Target, an HTH cro/C1-type domain-containing protein from Bacteroidota: MKSFGQQIKELREKEQWTQRRLANALDVDVAVLSRIENENRFPKKRVGDIIRVVSNLFDTPESYLKLTYLSDEIASILETEEDYQEILKVTEAKVHYGREKKSVQSKLNFENESD

Starting nanobody (VHH): EVQLVESGGGLVQAGGSLRLSCAASGFAVSSGIMYWYRQAPGKEREWVAAINRNGTTFYADSVKGRFTISRDNSKNTVYLQMNSLKPEDTAVYYCNVKLKLSGVDGGRYWGQGTQVTVSS

The site centred on the target loop D59, T60 and P61, flanked by the helical residues V53, S55, N56 and L57 on one side and E62, S63 and Y64 on the other. Target A25, K102 and S103, also helical, completed this mixture of acidic, polar and nonpolar groups.

All structures and changes in binding described here came from computation, and none was checked by experiment. Residues are numbered sequentially along each chain, without an antibody scheme, and belong to the binder unless marked as the target's. The parent sequence was the best design at each point, initially the starting nanobody, which had no reliable predicted position on the target.

## Design 1: CDR1

I33→Y + Y35→F was predicted to diminish binding. One mutation replaced a branched aliphatic group with a larger phenol, and the other removed a hydroxyl. Neither parent nor variant could be placed with confidence, so contacts offered no explanation.

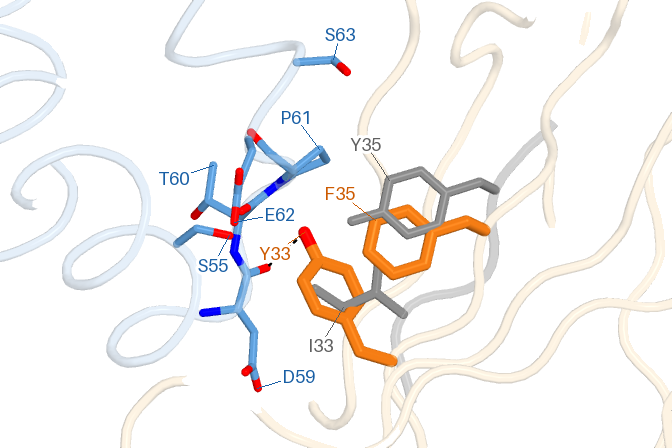
I33→Y + Y35→F near target S55 and D59 to S63, with old side chains gray, new ones orange and target residues blue. In every panel, a dashed line is a polar contact in that particular model; the text follows the consensus of the predictions, so the two can differ.

## Design 2: CDR1 and CDR3

With I33→Q + K98→Q + G107→A, computed binding went down. A hydrophobic side chain, a positive charge and a flexible glycine were lost together. The binding mode remained uncertain, and their effects could not be separated.

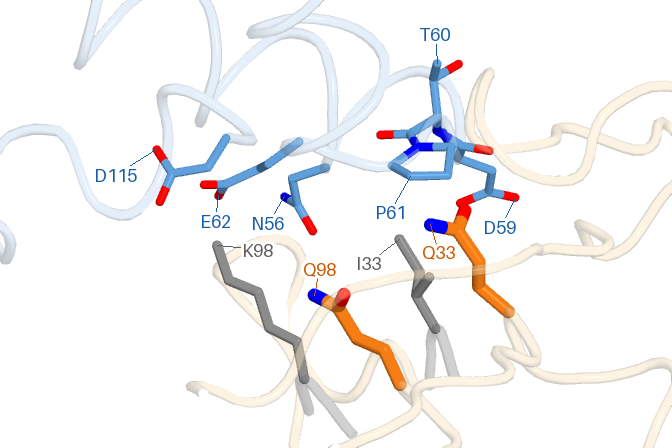
I33→Q + K98→Q with target N56, D59 to E62 and D115.

## Design 3: all three CDRs

Y35→F + R53→Y + G107→E lowered computed binding, again without a dependable pose. Removing arginine and adding glutamate made the binder more negative, which may have been unfavorable near an acidic site.

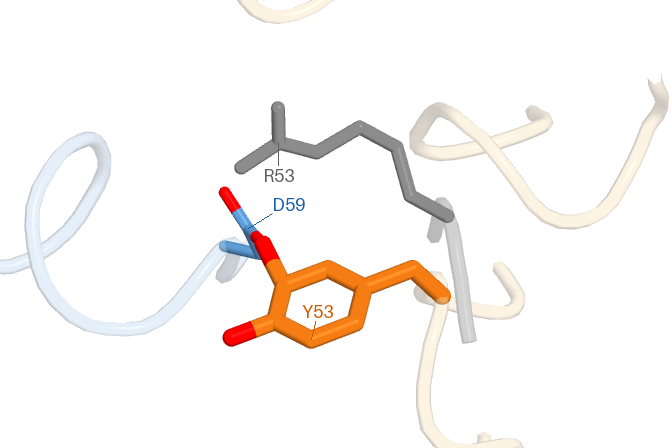
R53→Y beside target D59.

## Design 4: CDR1

Y35→V alone was predicted to diminish binding. Valine has neither the broad ring nor the hydroxyl of tyrosine. The result suggested that one or both were useful, although no partner could be assigned to them in this comparison.

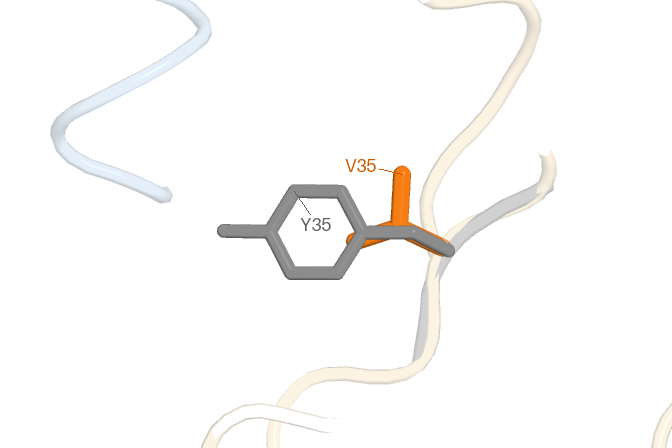
Y35→V, with the parent laid onto the new pose and no target residue close enough to draw.

## Design 5: CDR2

After R53→W, computed binding fell. A flexible, positively charged side chain became a rigid, neutral indole. With no trustworthy complex, either the lost charge or the new bulk could have been responsible.

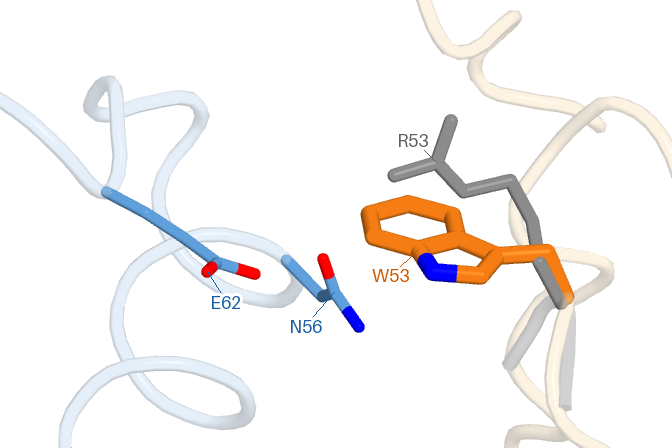
R53→W with target N56 and E62, the parent laid onto the new pose.

## Design 6: CDR2

R53→M left computed binding about unchanged, and the parent sequence was retained. The pose was still unresolved. Since methionine also removed the charge but stayed long and flexible, the cost of tryptophan more probably arose from its shape.

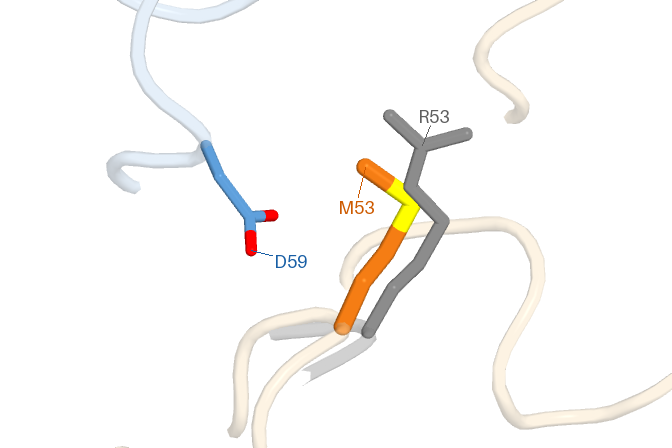
R53→M beside target D59.

## Design 7: CDR2 and CDR3

Y59→T + G106→V + G107→L was predicted to diminish binding. Replacing consecutive glycines may have restricted the shapes available to CDR3, but an aromatic ring was lost too, and no reliable contacts distinguished these possibilities.

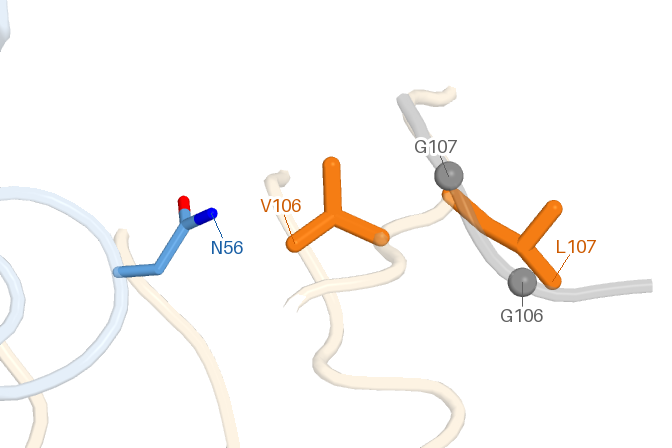
G106→V + G107→L near target N56, the parent laid onto the new pose.

## Design 8: CDR1 and CDR2

Y35→S + F58→I + Y59→I sent computed binding down. Each mutation removed an aromatic ring, a common packing surface in antibodies. The result agreed with the cost of Y35→V, though the binder's placement remained unclear.

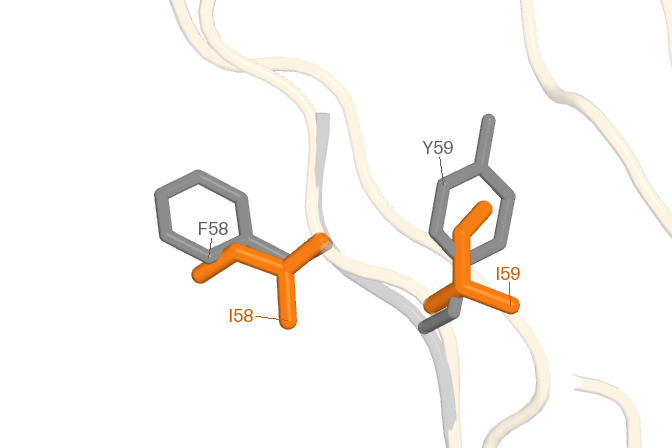
F58→I + Y59→I, with the parent laid onto the new pose and no target residue within drawing range.

## Design 9: CDR2

For R53→K + N54→Y + F58→Q, the prediction was diminished binding. The loop kept its charge while gaining bulk at 54 and losing a ring at 58. No credible pose showed which mattered.

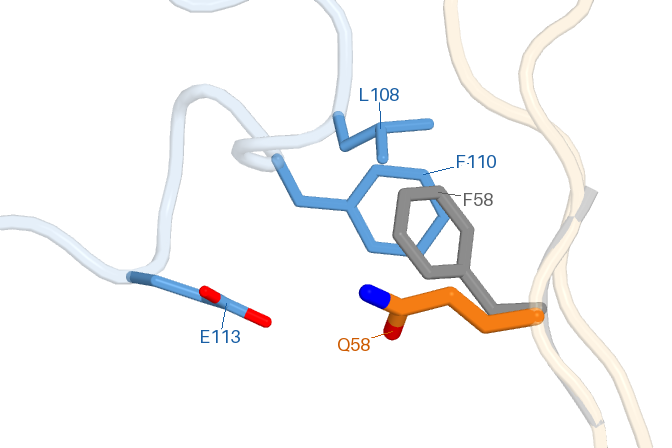
F58→Q with target L108, F110 and E113, the parent laid onto the new pose.

## Design 10: CDR2

With A50→F + R53→L + F58→W, computed binding dropped. A more hydrophobic CDR2 with larger rings still found no definite position, suggesting that nonpolar surface alone was insufficient.

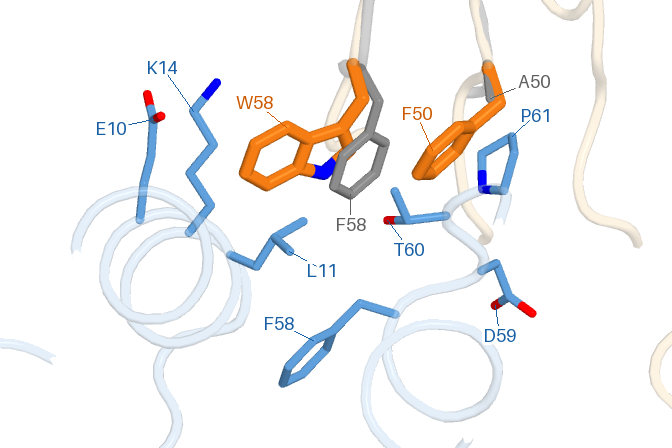
A50→F + F58→W with target E10, L11, K14 and the target's own F58 to P61, the parent laid onto the new pose.

## Design 11: CDR1 and CDR3

Y35→V + G107→S + R108→K was predicted to diminish binding, and the pose stayed doubtful. Y35→V had already been unfavorable alone. Adding serine and exchanging one basic residue for another did not make up for it.

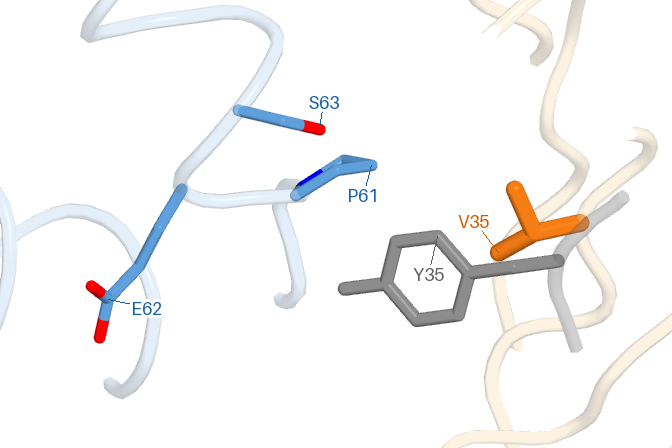
Y35→V with target P61, E62 and S63.

## Design 12: CDR3

R108→N was predicted to boost binding, and this design became the parent sequence. The binder could now be placed on the target, yet N108 made no persistent contact with it. Replacing a long cation with a short neutral amide may therefore have acted indirectly, perhaps through the conformation of CDR3.

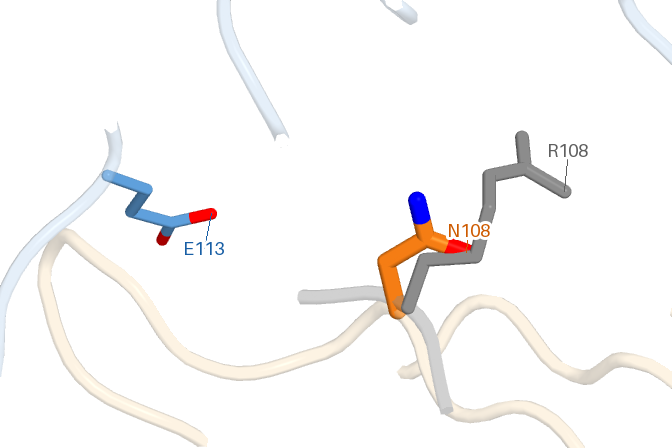
R108→N with target E113.

## Design 13: CDR3

With G106→S + N108→H, computed binding went down. Neither original residue had consistently touched the target, but the variant lost its reliable pose. An effect on loop shape was plausible, though it could not be assigned to either mutation.

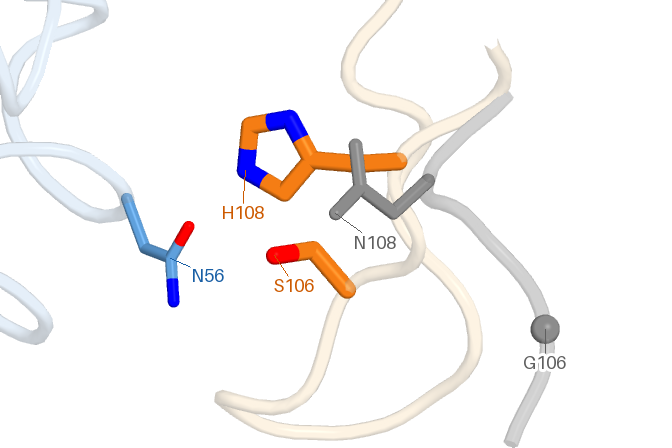
G106→S + N108→H near target N56, the variant laid onto the parent's pose.

## Design 14: CDR2 and CDR3

N54→G + F58→Y + G103→P was predicted to boost binding greatly, and all three mutations were carried forward. N54 had only grazed target D59, whereas G54 formed a backbone hydrogen bond to it. Glycine permits unusual backbone angles and may have let the loop turn toward the aspartate.

Y58 lay against target T60, P61 and Y64, just as F58 had. P103, like the glycine before it, had no lasting target contact, although proline could have stiffened CDR3. Elsewhere, K98 began to pack against target E62. The new hydrogen bond was an attractive explanation, but no single mutation could be credited.

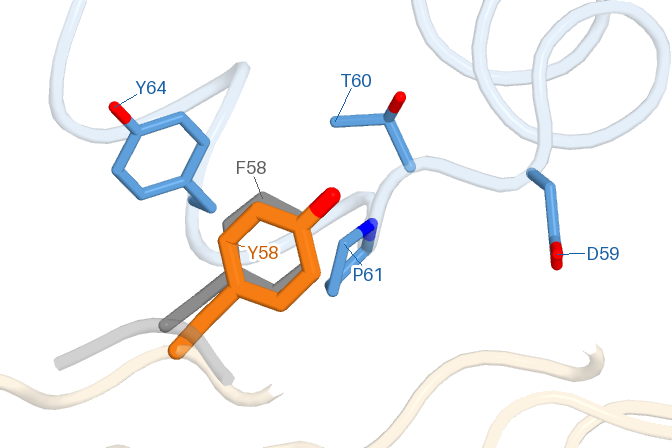
F58→Y with target D59, T60, P61 and Y64.

## Design 15: CDR2

After N52→H + Y58→R, computed binding fell sharply. In the parent sequence, N52 had rested against target D59 and hydrogen-bonded to its backbone, while Y58 covered target T60, P61 and Y64. The variant had no dependable pose. Histidine may have fitted poorly in the space of the smaller amide, and arginine may have been a poor substitute for a ring against proline and tyrosine.

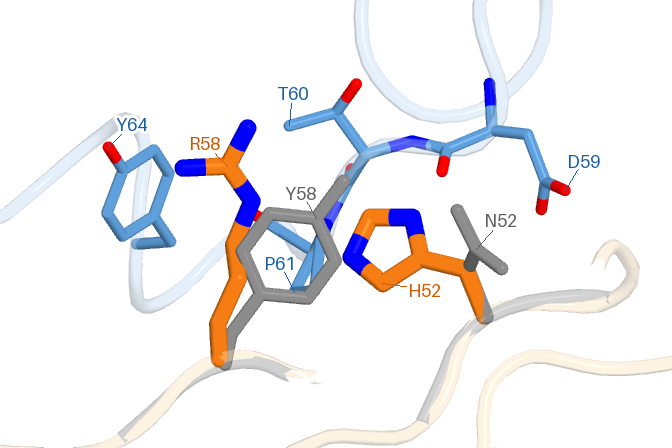
N52→H + Y58→R with target D59, T60, P61 and Y64, the variant laid onto the parent's pose.

## Design 16: CDR3

With V104→I + G106→S, computed binding went up, giving a new parent sequence. Neither V104 nor G106 had held a steady contact. The longer I104 reached target A25, a suitable nonpolar partner, and S106 brushed target N56.

The surrounding loop also engaged target N56: K100 packed against it, and the backbones of S102 and P103 hydrogen-bonded to it. This suggested a better fit of CDR3 as a whole. G106→S had also appeared in the unfavorable design 13, so serine here was no guarantee of a gain.

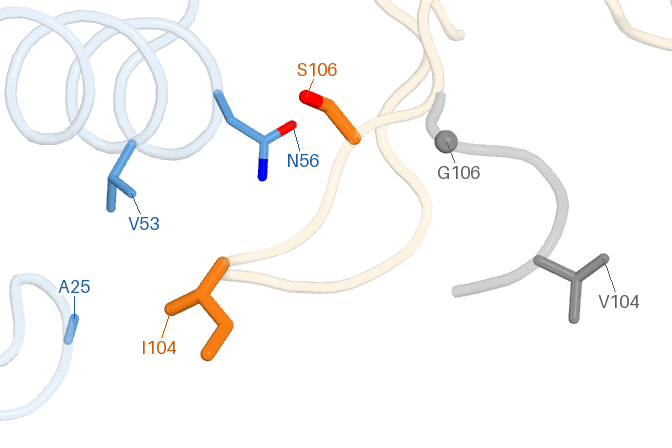
V104→I + G106→S with target A25, V53 and N56, the parent laid onto the new pose.

## Design 17: CDR3

G107→V was predicted to diminish binding greatly. Neither residue made a stable target contact, but the interface shifted elsewhere. R53 lost its hydrogen bond to the backbone of target N56, G54 lost its bond to target D59, and K100 no longer packed against target N56.

New hydrogen bonds from K98 to target S55 and N56, and packing of Y58 against target T60, did not compensate. Branched valine probably disfavored a backbone conformation that glycine allowed, with consequences reaching CDR2.

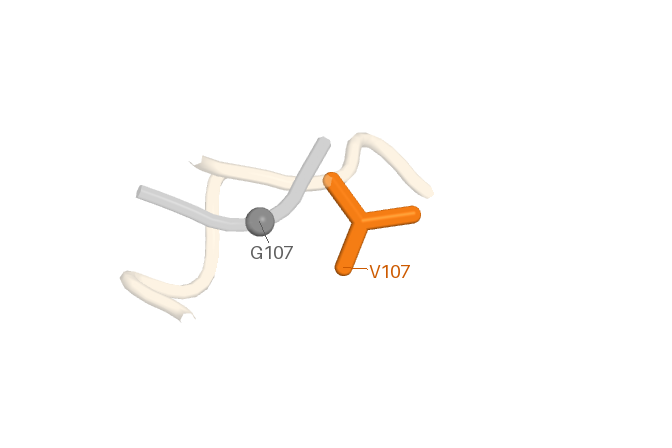
G107→V, with no target residue near enough to draw.

## Design 18: CDR3

L101→T + N108→H sent computed binding steeply down. Position 101 had no consistent target contact before or after, while H108 gained a hydrogen bond to target E62 that N108 had lacked. K98 added a salt bridge with target E62 and a hydrogen bond to target S55, and K100 bonded to the backbone of target N56.

However, R53 lost its own bond to that backbone, and I104 left target A25. Polar contacts must repay the cost of displacing water, so the new ones may have been worth less than the fit they replaced. Both designs containing N108→H fared worse, though neither isolated it.

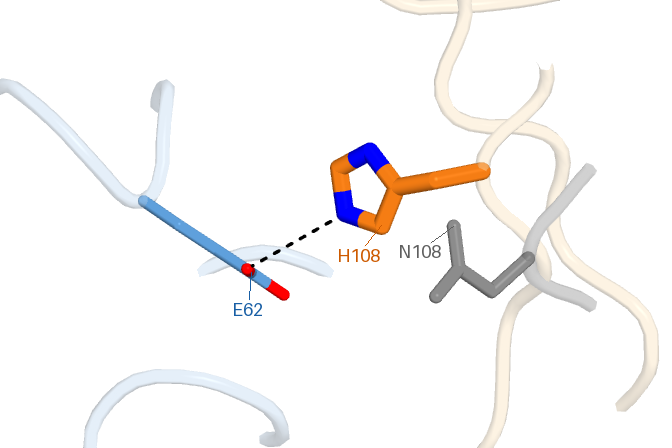
N108→H beside target E62.

## Design 19: CDR3

K98→A was predicted to diminish binding. Lysine had lain against target E62, and alanine kept no regular contact. I104 also moved from target A25 to target V53. The long lysine side chain probably supplied useful packing and a complementary charge near the glutamate, and may have helped position the loop.

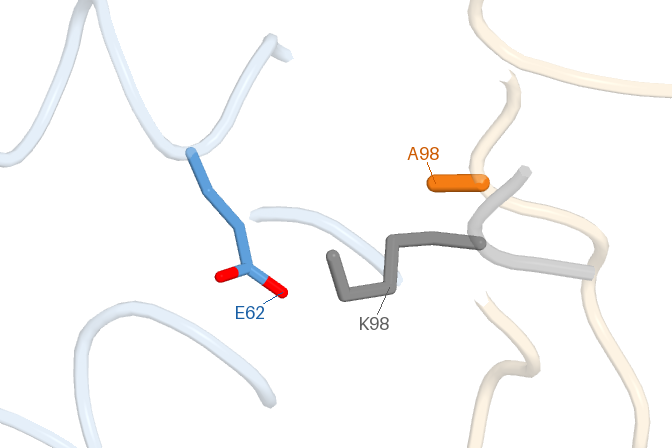
K98→A beside target E62.

## The resulting binder

The best sequence overall was design 16, carrying N54→G + F58→Y + G103→P + V104→I + G106→S + R108→N. Its computed binding was far better than that of the starting nanobody, and its interface was modelled with moderate confidence.

Final nanobody: EVQLVESGGGLVQAGGSLRLSCAASGFAVSSGIMYWYRQAPGKEREWVAAINRGGTTYYADSVKGRFTISRDNSKNTVYLQMNSLKPEDTAVYYCNVKLKLSPIDSGNYWGQGTQVTVSS

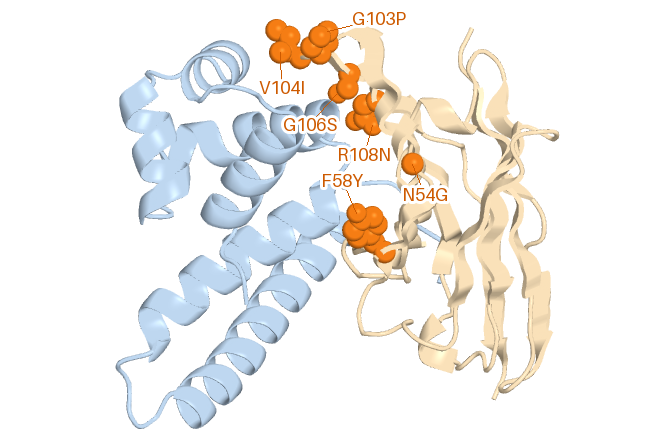
The whole final complex, with the target pale blue, the binder pale orange and side chains that differ from the start as orange spheres.

## What the target favored

The predictions favored nonpolar and aromatic side chains around target P61, supplied by I33, Y35, A50 and Y58. I33 also covered target D59 and T60, Y58 reached target Y64, and Y35 hydrogen-bonded to the backbone of target E62. From the framework, Y37 hydrogen-bonded to target S63 and W47 packed against it.

At target D59, the preferred arrangement was a small amide at 52, a long flexible residue at 53 and glycine at 54, all forming hydrogen bonds that involved backbone atoms. R53 added a salt bridge, although methionine had been tolerated in the starting sequence. In CDR3, the predictions favored lysine at 98 against target E62 and an aliphatic residue at 104 long enough to reach target A25. Target N56 was held by K100 and the backbones of S102, P103 and D105. Glycine at 107 and asparagine at 108 were preferred despite having no steady target contact.

The predictions argued against shrinking Y35 or K98, placing tryptophan at 53 or valine at 107, and exchanging N52 and Y58 together for histidine and arginine. Extra polar contacts did not improve computed binding when they came with the loss of existing hydrogen bonds and packing around target N56, D59 or A25.